# Nanobody mutations at the surface of an OB domain-containing protein

A lone arginine supplies the only positively charged side chain at this site on an OB domain-containing protein, amid hydrophobic strand residues, small polar groups and several carboxylates. All structures and binding effects described here were predicted by models, and none is an experimental result.

Target sequence: MEHARPRFIRDMREGEKVSVVGLVVSKSETGYVILDDGTGQATVLVPSDDVLRSIRPGEPIRVIGSVIGEGEIRSYLVQPMKGLDMELYREYMKLREKLKREKDDNQT

Starting nanobody sequence: EVQLVESGGGLVQTGDSLRLSCAASGSISHFYVAAWFRQAPGKQRELVARVVIDGTFYYADFAKVRFTISRDTAKQTVYLQMSSLRPEDTAVYYCAVPYRPREYWGQGTQVTVSS

Predicted starting complex, target first:
Amino acid sequence: MEHARPRFIRDMREGEKVSVVGLVVSKSETGYVILDDGTGQATVLVPSDDVLRSIRPGEPIRVIGSVIGEGEIRSYLVQPMKGLDMELYREYMKLREKLKREKDDNQT
Amino acid sequence: EVQLVESGGGLVQTGDSLRLSCAASGSISHFYVAAWFRQAPGKQRELVARVVIDGTFYYADFAKVRFTISRDTAKQTVYLQMSSLRPEDTAVYYCAVPYRPREYWGQGTQVTVSS
Repeated sequence: MEHARPRFIRDMREGEKVSVVGLVVSKSETGYVILDDGTGQATVLVPSDDVLRSIRPGEPIRVIGSVIGEGEIRSYLVQPMKGLDMELYREYMKLREKLKREKDDNQT
Repeated sequence: EVQLVESGGGLVQTGDSLRLSCAASGSISHFYVAAWFRQAPGKQRELVARVVIDGTFYYADFAKVRFTISRDTAKQTVYLQMSSLRPEDTAVYYCAVPYRPREYWGQGTQVTVSS
């Protein structure tokens, strides 16, 4: 079973299962939210009306889903991330990716 | 410049079937998600059904048994097959697609179901 990969929005690729964390910019009555993680914006189809009603603009959320097109995610899980510091999260993600590249470069 | 045109609405009797069509005009080849919504007089617009390019379908509870959404990718067309129609299905039916920076909506097609 393929695991969802943590991604910045700018780095997600069509067909991937991803985990994205960002701030809700807006939501529509039609089941979408616009998510901004500081690297880009994604249009996220939420899994249900109940989930859509639970989301508030300006709050951080984690979305797990499939990338169905450029900047488009069909989510199957949405988690509120109350109290998350988005700037610290972004710095953590940058460091995580730098350390992964350094491990790959050191493998001989 | 995408335009969505719904068709297939009309006046029918309880128990009848109708097939609604939504055709996209323009050069969009990326309808990742398409949906049908409806709005009855004095009510809020509500989802009827949605189809995602990855084969996922969503249906409102009232539609799960009686309605079927489908798509024809070659024709850039989305369908809603409605059967066993009831007077409470009377509404304007809209198709919608998300296309950044905004959603595109058709102008709607009226469905009226008489007793």

Numbering is sequential along each chain rather than by an antibody convention. In the starting model, the binder's CDR2 met the target's Arg74 through Val52, Asp54 and Thr56, while the binder's Phe37, Arg50, Glu103 and Trp105 gathered around the target's Thr30. Each round was compared with the parent sequence, meaning the best design up to that point.

## The Ile68–Arg74 patch and the Thr30 loop

Round 1 introduced Y32L/V52I/Y58G, which was inferior by the score. In the parent, the binder's Tyr32 (CDR1) lay against the target's Ile68, Gly69 and Glu72, while Val52 and Tyr58 (CDR2) covered the target's Ile68, Arg74 and Leu45. The variant could not be placed reliably, perhaps because two aromatic surfaces disappeared together.

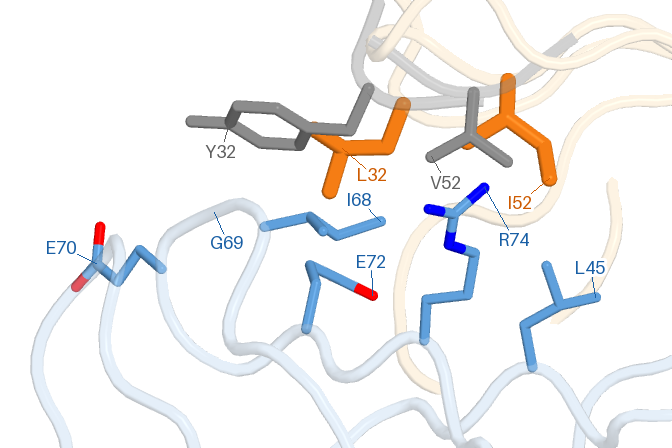
Y32L and V52I near the target's Leu45, Ile68 and Arg74, with old side chains in gray, new ones in orange and target residues in blue. Throughout, dashed lines are the polar contacts of just the one model drawn; the discussion ignores those that don't recur across predictions.

In round 2, V33G/R50L/D54T was markedly inferior. The binder's Val33 had touched the target's Tyr32, Arg50 had hydrogen-bonded to the Thr30 backbone, and Asp54 had formed a salt bridge with Arg74. The replacements could make neither polar interaction in the same way, a plausible reason why no dependable pose emerged.

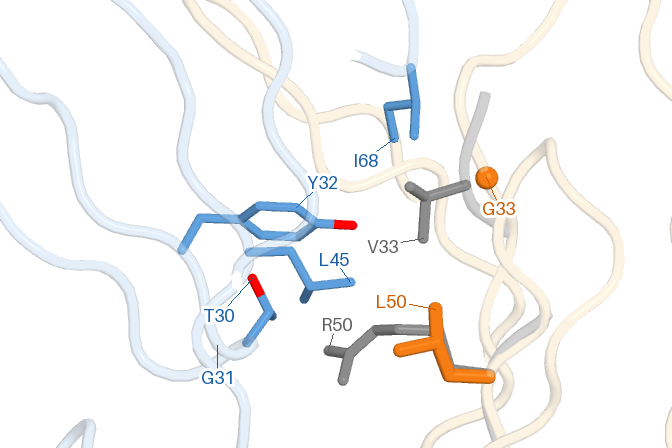
R50L and V33G laid onto the parent's pose, near the target's Thr30, Tyr32 and Leu45.

Round 3 tested E103D in CDR3, and it was superior by the score. Glutamate had packed against and hydrogen-bonded to the target's Thr30; aspartate did both and also bonded to Ser28. The shorter side chain apparently fitted this pair of hydroxyls better, although the binder's Arg100 lost contact with the target's Gly71. E103D entered the parent sequence.

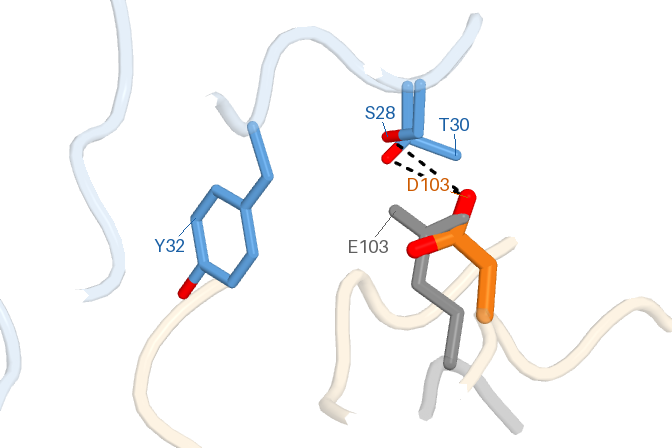
E103D beside the target's Ser28, Thr30 and Tyr32.

V52G/I53L/Y99F, in round 4, proved far inferior. The binder's Ile53 and Tyr99 had only grazed the target, whereas Val52 had rested on its Arg74. Glycine removes that packing and loosens the backbone, which may explain the uncertain placement of the variant.

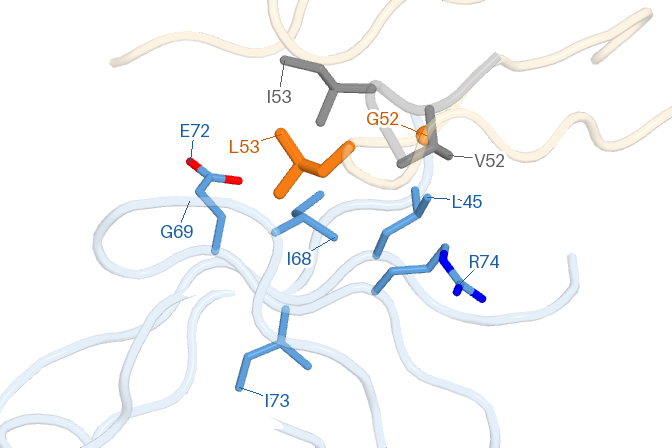
I53L and V52G laid onto the parent's pose, near the target's Ile68, Glu72 and Arg74.

Round 5 combined Y58E/Y99S/D103N and was also inferior by a wide margin. The binder's Tyr58 had covered the target's Leu45 and Pro47, a nonpolar surface ill suited to glutamate, and asparagine removed the charge facing Ser28 and Thr30. Without a credible pose, these explanations remained tentative.

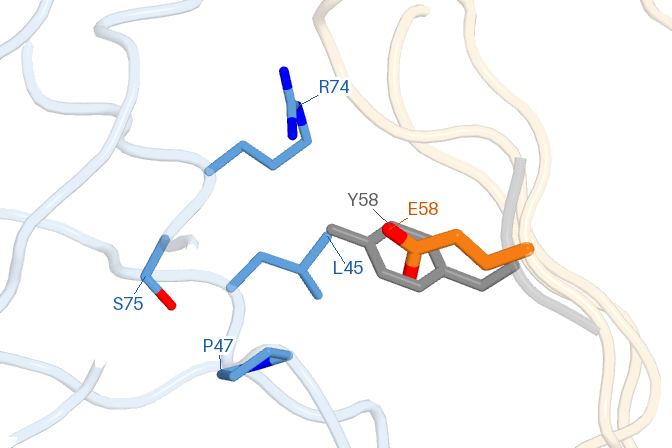
Y58E laid onto the parent's pose, near the target's Leu45, Pro47 and Arg74.

For Y32S/I53Y/D103L in round 6, the score was much inferior. The binder's Tyr32 had packed on the target's Ile68, Gly69 and Glu72 and bonded to the Glu70 backbone. Serine is probably too short for that role, and leucine cannot accept the hydrogen bonds that Asp103 did. The binding mode was unresolved.

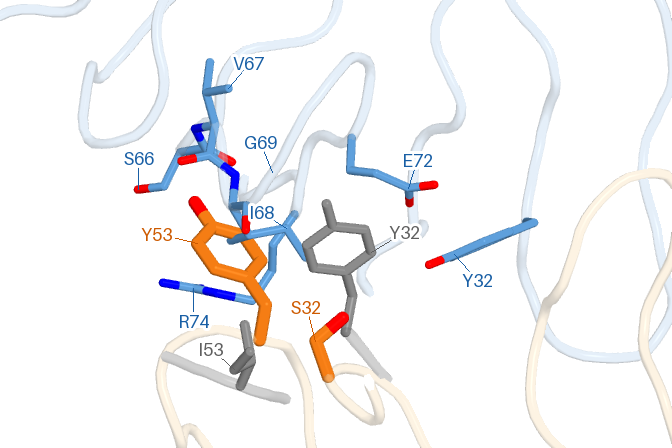
Y32S and I53Y laid onto the parent's pose, near the target's Ile68, Gly69 and Glu72.

Round 7, T56I/Y58L/D103F, was again far inferior. The binder's Thr56 had hydrogen-bonded to the target's Arg74, Tyr58 had covered Leu45 and Pro47, and Asp103 had engaged Ser28 and Thr30. No trustworthy complex was obtained, possibly because purely nonpolar side chains left those polar groups without partners.

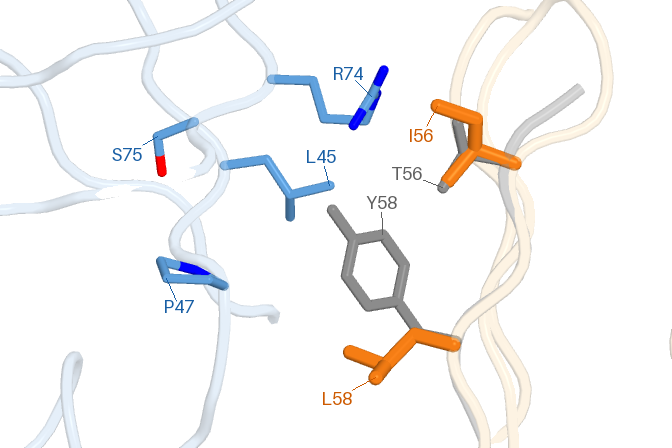
Y58L and T56I laid onto the parent's pose, near the target's Leu45, Pro47 and Arg74.

## The Leu45 strand and its neighbors

Round 8 brought Y32L/V52L/P98A, which was greatly superior by the score. The pose shifted. At binder position 32, leucine left the target's Ile68 and Gly69 for Leu45 while keeping Glu72. The binder's Leu52 added Leu45 and Pro47 to valine's contact with Arg74, and Ala98 kept the target's Tyr32 but released Thr30.

In this arrangement, the binder's Arg50 reached the target's Glu29 backbone and paired with Asp49, and Tyr58 lay along Pro47, Ser48 and Asp49. Two leucines closing on the target's Leu45 suggested a better hydrophobic fit, but no mutation was isolated, and Y32L had also appeared in the inferior round 1. All three were carried forward.

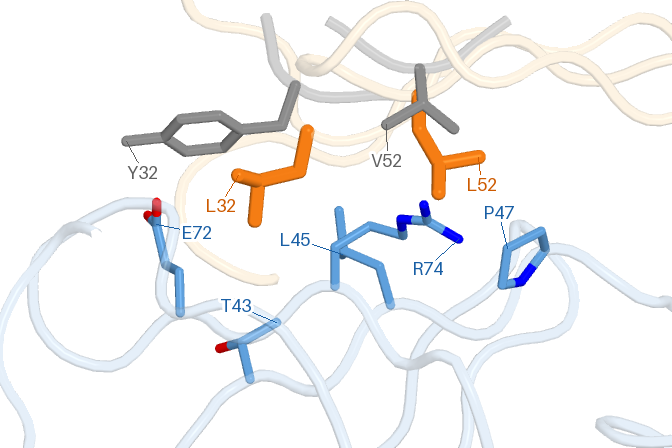
Y32L and V52L near the target's Leu45, Pro47 and Glu72, with the old binder laid onto the new pose.

In round 9, L52W/I53L/Y58K was strongly inferior. Tryptophan kept only the target's Leu45, giving up Pro47 and Arg74, and lysine found no stable partner where tyrosine had covered Pro47 through Asp49. Position 53 remained peripheral. The binder's Arg50 also lost backbone hydrogen bonds, suggesting that CDR2 was less well seated.

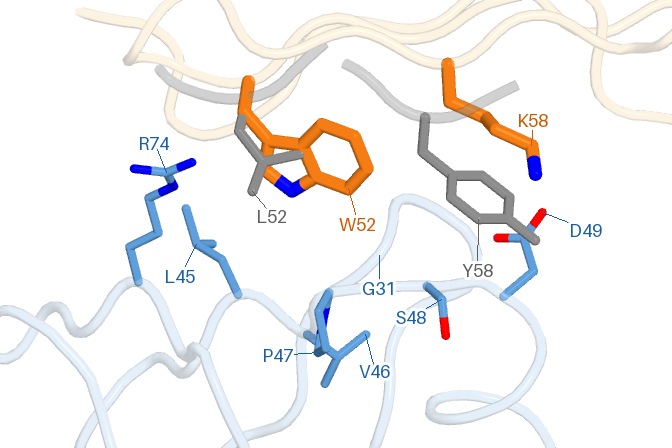
L52W and Y58K near the target's Leu45, Pro47, Ser48 and Asp49.

L32F/D54E/D103E followed in round 10 and was far inferior. The binder's Phe32 added a contact with the target's Thr43, and Glu54 preserved the Arg74 salt bridge. Glu103 still bonded to Ser28 but lost aspartate's bonds to the target's Thr30 and Tyr32. That agreed with round 3, though it did not establish the cause.

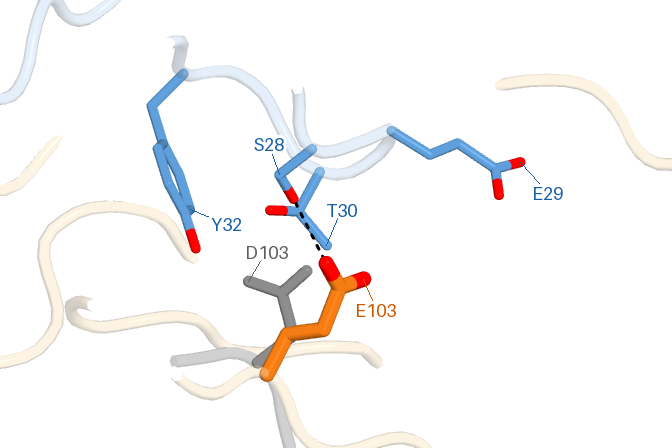
D103E beside the target's Ser28, Thr30 and Tyr32.

Round 11, T56D/Y58Q/P101V, was about level with the parent and was not retained. The binder's Asp56 traded packing on the target's Pro47 for a salt bridge with Arg74. Gln58 replaced much of tyrosine's packing with hydrogen bonds to the Val46 and Pro47 backbone, and Val101 reached Ile34. These gains may have been offset as the binder's Arg50 left Pro47 and its Leu52 left Leu45.

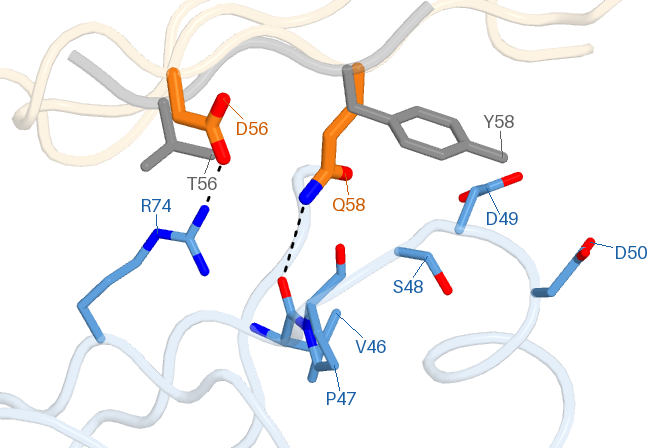
Y58Q and T56D near the target's Val46, Pro47, Ser48 and Arg74.

With V33M/L52Y/A98V, round 12 was inferior by the score. The binder's Met33 packed on the target's Thr30, Gly31 and Tyr32, and Val98 added Thr30. Tyr52 bonded to the Val46 backbone but lost Pro47. As with tryptophan, an aromatic residue here coincided with lost backbone bonds from the binder's Arg50, so the extra bulk may have disturbed that neighbor.

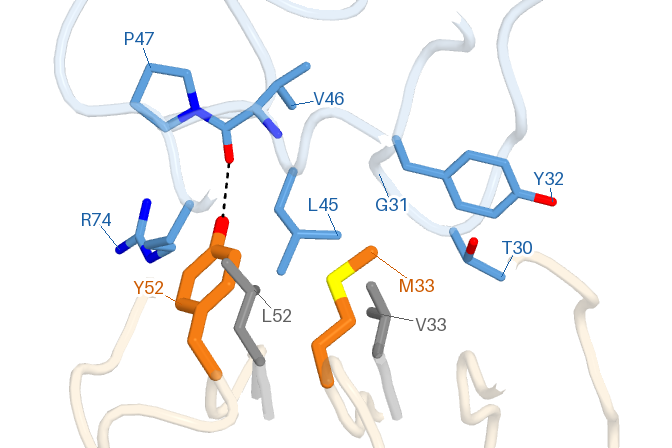
L52Y and V33M near the target's Thr30, Tyr32, Leu45 and Val46.

## CDR3 and the target's Tyr32

Round 13 tested A98Y/R102D/D103Y, which was heavily inferior. The binder's Ala98 had sat against the target's Tyr32, Arg102 had brushed it, and Asp103 had bonded to Ser28, Thr30 and Tyr32. Two large rings and a charge reversal may have been too much for this region, and the variant had no well-defined pose.

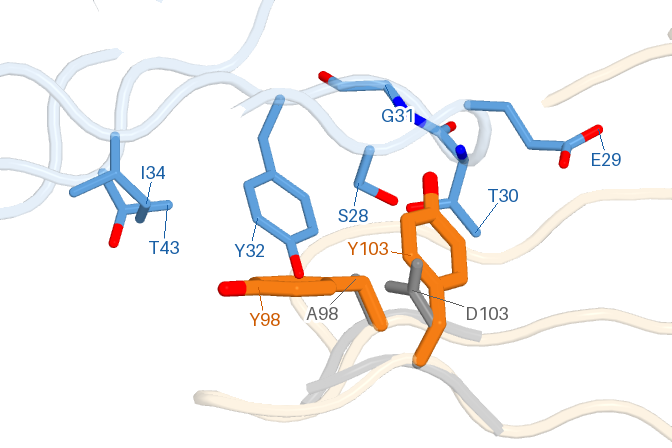
D103Y and A98Y laid onto the parent's pose, near the target's Ser28, Thr30 and Tyr32.

P101R alone, in round 14, left the score essentially unchanged. Proline had scarcely met the target's Tyr32. Arginine bonded to it through the backbone NH that proline lacks, packed on Ile34, and hydrogen-bonded to Gln41 and Thr43. The contacts did not explain why so much added interaction brought no benefit, and the parent was kept.

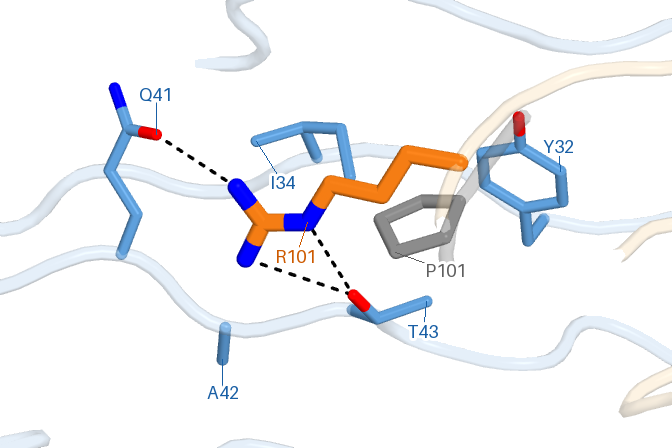
P101R near the target's Tyr32, Ile34, Gln41 and Thr43.

## The charged positions of CDR2 and adjacent CDR1

In round 15, R50W/D54E/Y58F was far inferior. The binder's Arg50 had bridged the target's Glu29, Thr30 and Pro47 backbone while pairing with Asp49, which tryptophan cannot reproduce. The other mutations, facing Arg74 and the Pro47 loop, were conservative. Loss of arginine was therefore the likeliest reason that no convincing complex was predicted.

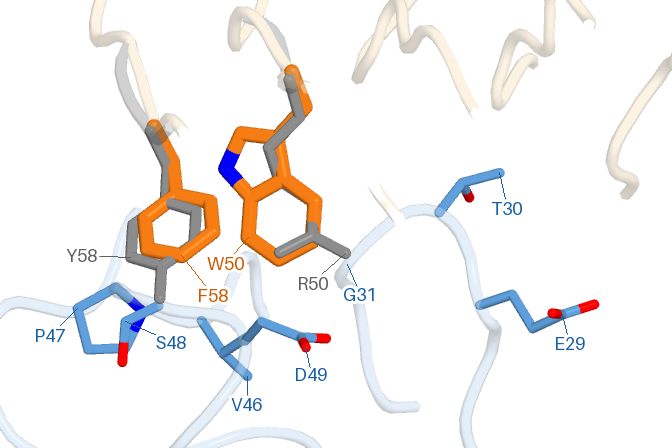
R50W and Y58F near the target's Glu29, Thr30, Pro47 and Asp49.

V33I/R50K/D54N, in round 16, was inferior to the parent. The binder's Ile33 packed on the target's Thr30, Gly31, Tyr32 and Leu45, more fully than valine had. Lys50 made backbone hydrogen bonds but no salt bridge to Asp49, and Asn54 touched Arg74 without charge pairing. The two missing salt bridges plausibly outweighed the added packing.

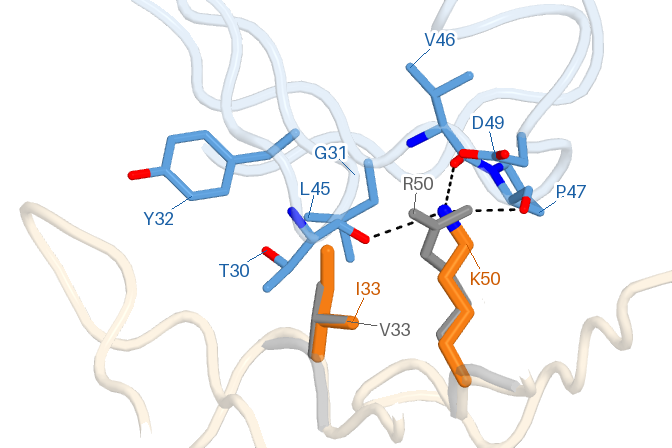
R50K and V33I near the target's Thr30, Leu45, Pro47 and Asp49.

Round 17 joined V33I/D54E/P101R and was superior by the score. The binder's Ile33 again filled the space beside the target's Thr30, Gly31, Tyr32 and Leu45, this time with both salt bridges intact, as Glu54 took over aspartate's pairing with Arg74. Arg101 engaged the target's Tyr32, Ile34, Gln41 and Thr43, while Asp103 lost Ser28 and gained the Glu29 backbone. P101R had been neutral alone and the other two had appeared in inferior variants, so the benefit could be assigned only to the combination, which became the parent sequence.

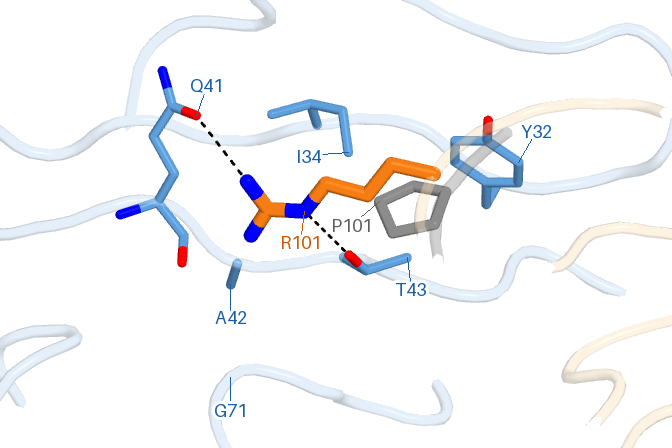
P101R near the target's Tyr32, Ile34, Gln41 and Thr43.

Round 18 tested E54L by itself, and it was sharply inferior. Leucine packed on the target's Ile68 but abandoned Arg74 and its salt bridge, and the binder's Thr56 also stopped packing there. This isolated mutation gave the clearest indication that a hydrophobic contact could not replace the charge pair.

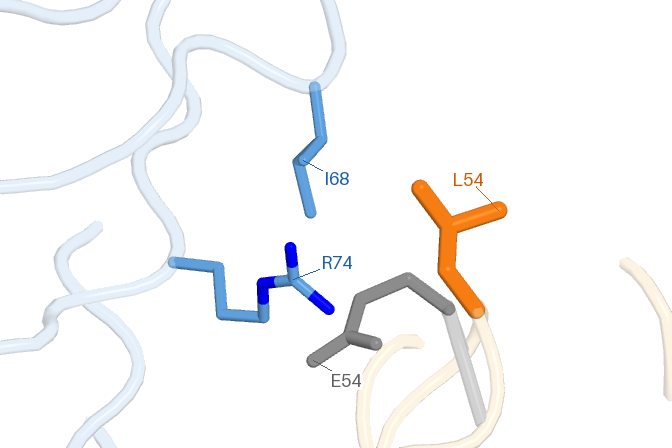
E54L beside the target's Ile68 and Arg74.

L32H/I33Y/E54D, in round 19, was inferior by a large margin. The binder's His32 bonded to the target's Glu72 but lost Thr43, Tyr33 added hydrogen bonds to Thr30 and Gly31, and Asp54 kept the salt bridge. Meanwhile, the binder's Phe37 and Arg50 lost contacts with the target's Glu29. Polar rings may have fitted poorly beside the target's Leu45, though the contacts did not clearly account for so large a decline.

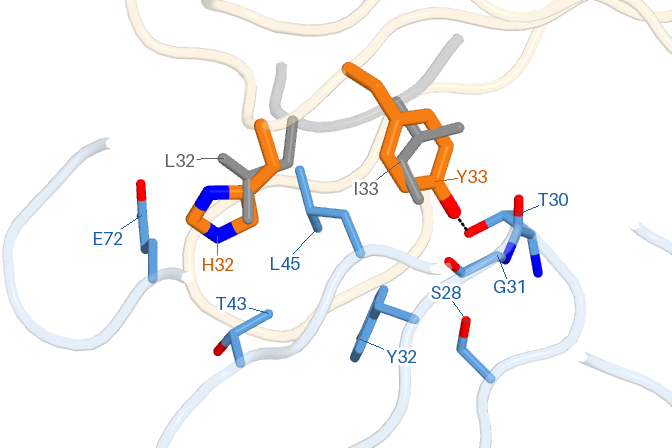
I33Y and L32H near the target's Thr30, Gly31, Leu45 and Glu72.

## The interface as a whole

The best design came from round 17 and carried Y32L/V33I/V52L/D54E/P98A/P101R/E103D. It was far superior to the starting nanobody by the score, and its interface was predicted with confidence.

Final sequence: EVQLVESGGGLVQTGDSLRLSCAASGSISHFLIAAWFRQAPGKQRELVARVLIEGTFYYADFAKVRFTISRDTAKQTVYLQMSSLRPEDTAVYYCAVAYRRRDYWGQGTQVTVSS

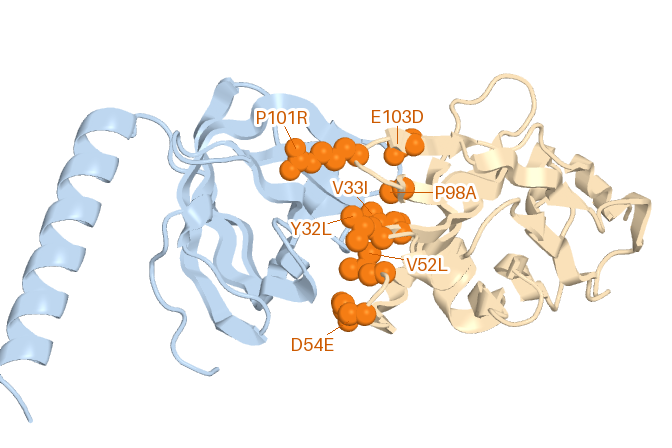
The final complex, with the target in pale blue, the binder in pale orange and side chains that differ from the start as orange spheres.

The predictions favored medium-sized aliphatic side chains at binder positions 32, 33 and 52, surrounding the target's Leu45. They also favored charged partners on either side: an acid at 54 for the target's Arg74, and arginine at 50 for Asp49 and the nearby backbone. In CDR3, aspartate at 103 suited the Thr30 loop and alanine at 98 fitted against the target's Tyr32, while arginine at 101 reached Gln41 and Thr43 without helping on its own. The binder's Tyr58 covered the Pro47 loop, although glutamine was tolerated in one combination, and framework residues Phe37, Arg45 and Trp105 met the target's Glu29.

The models argued against removing the charge at 54, replacing Arg50 or Asp103, and placing aromatic bulk at 52, although most of this evidence came from combined mutations. Additional contacts alone did not ensure better predicted binding; the favored designs added packing while keeping the charge pairs in place.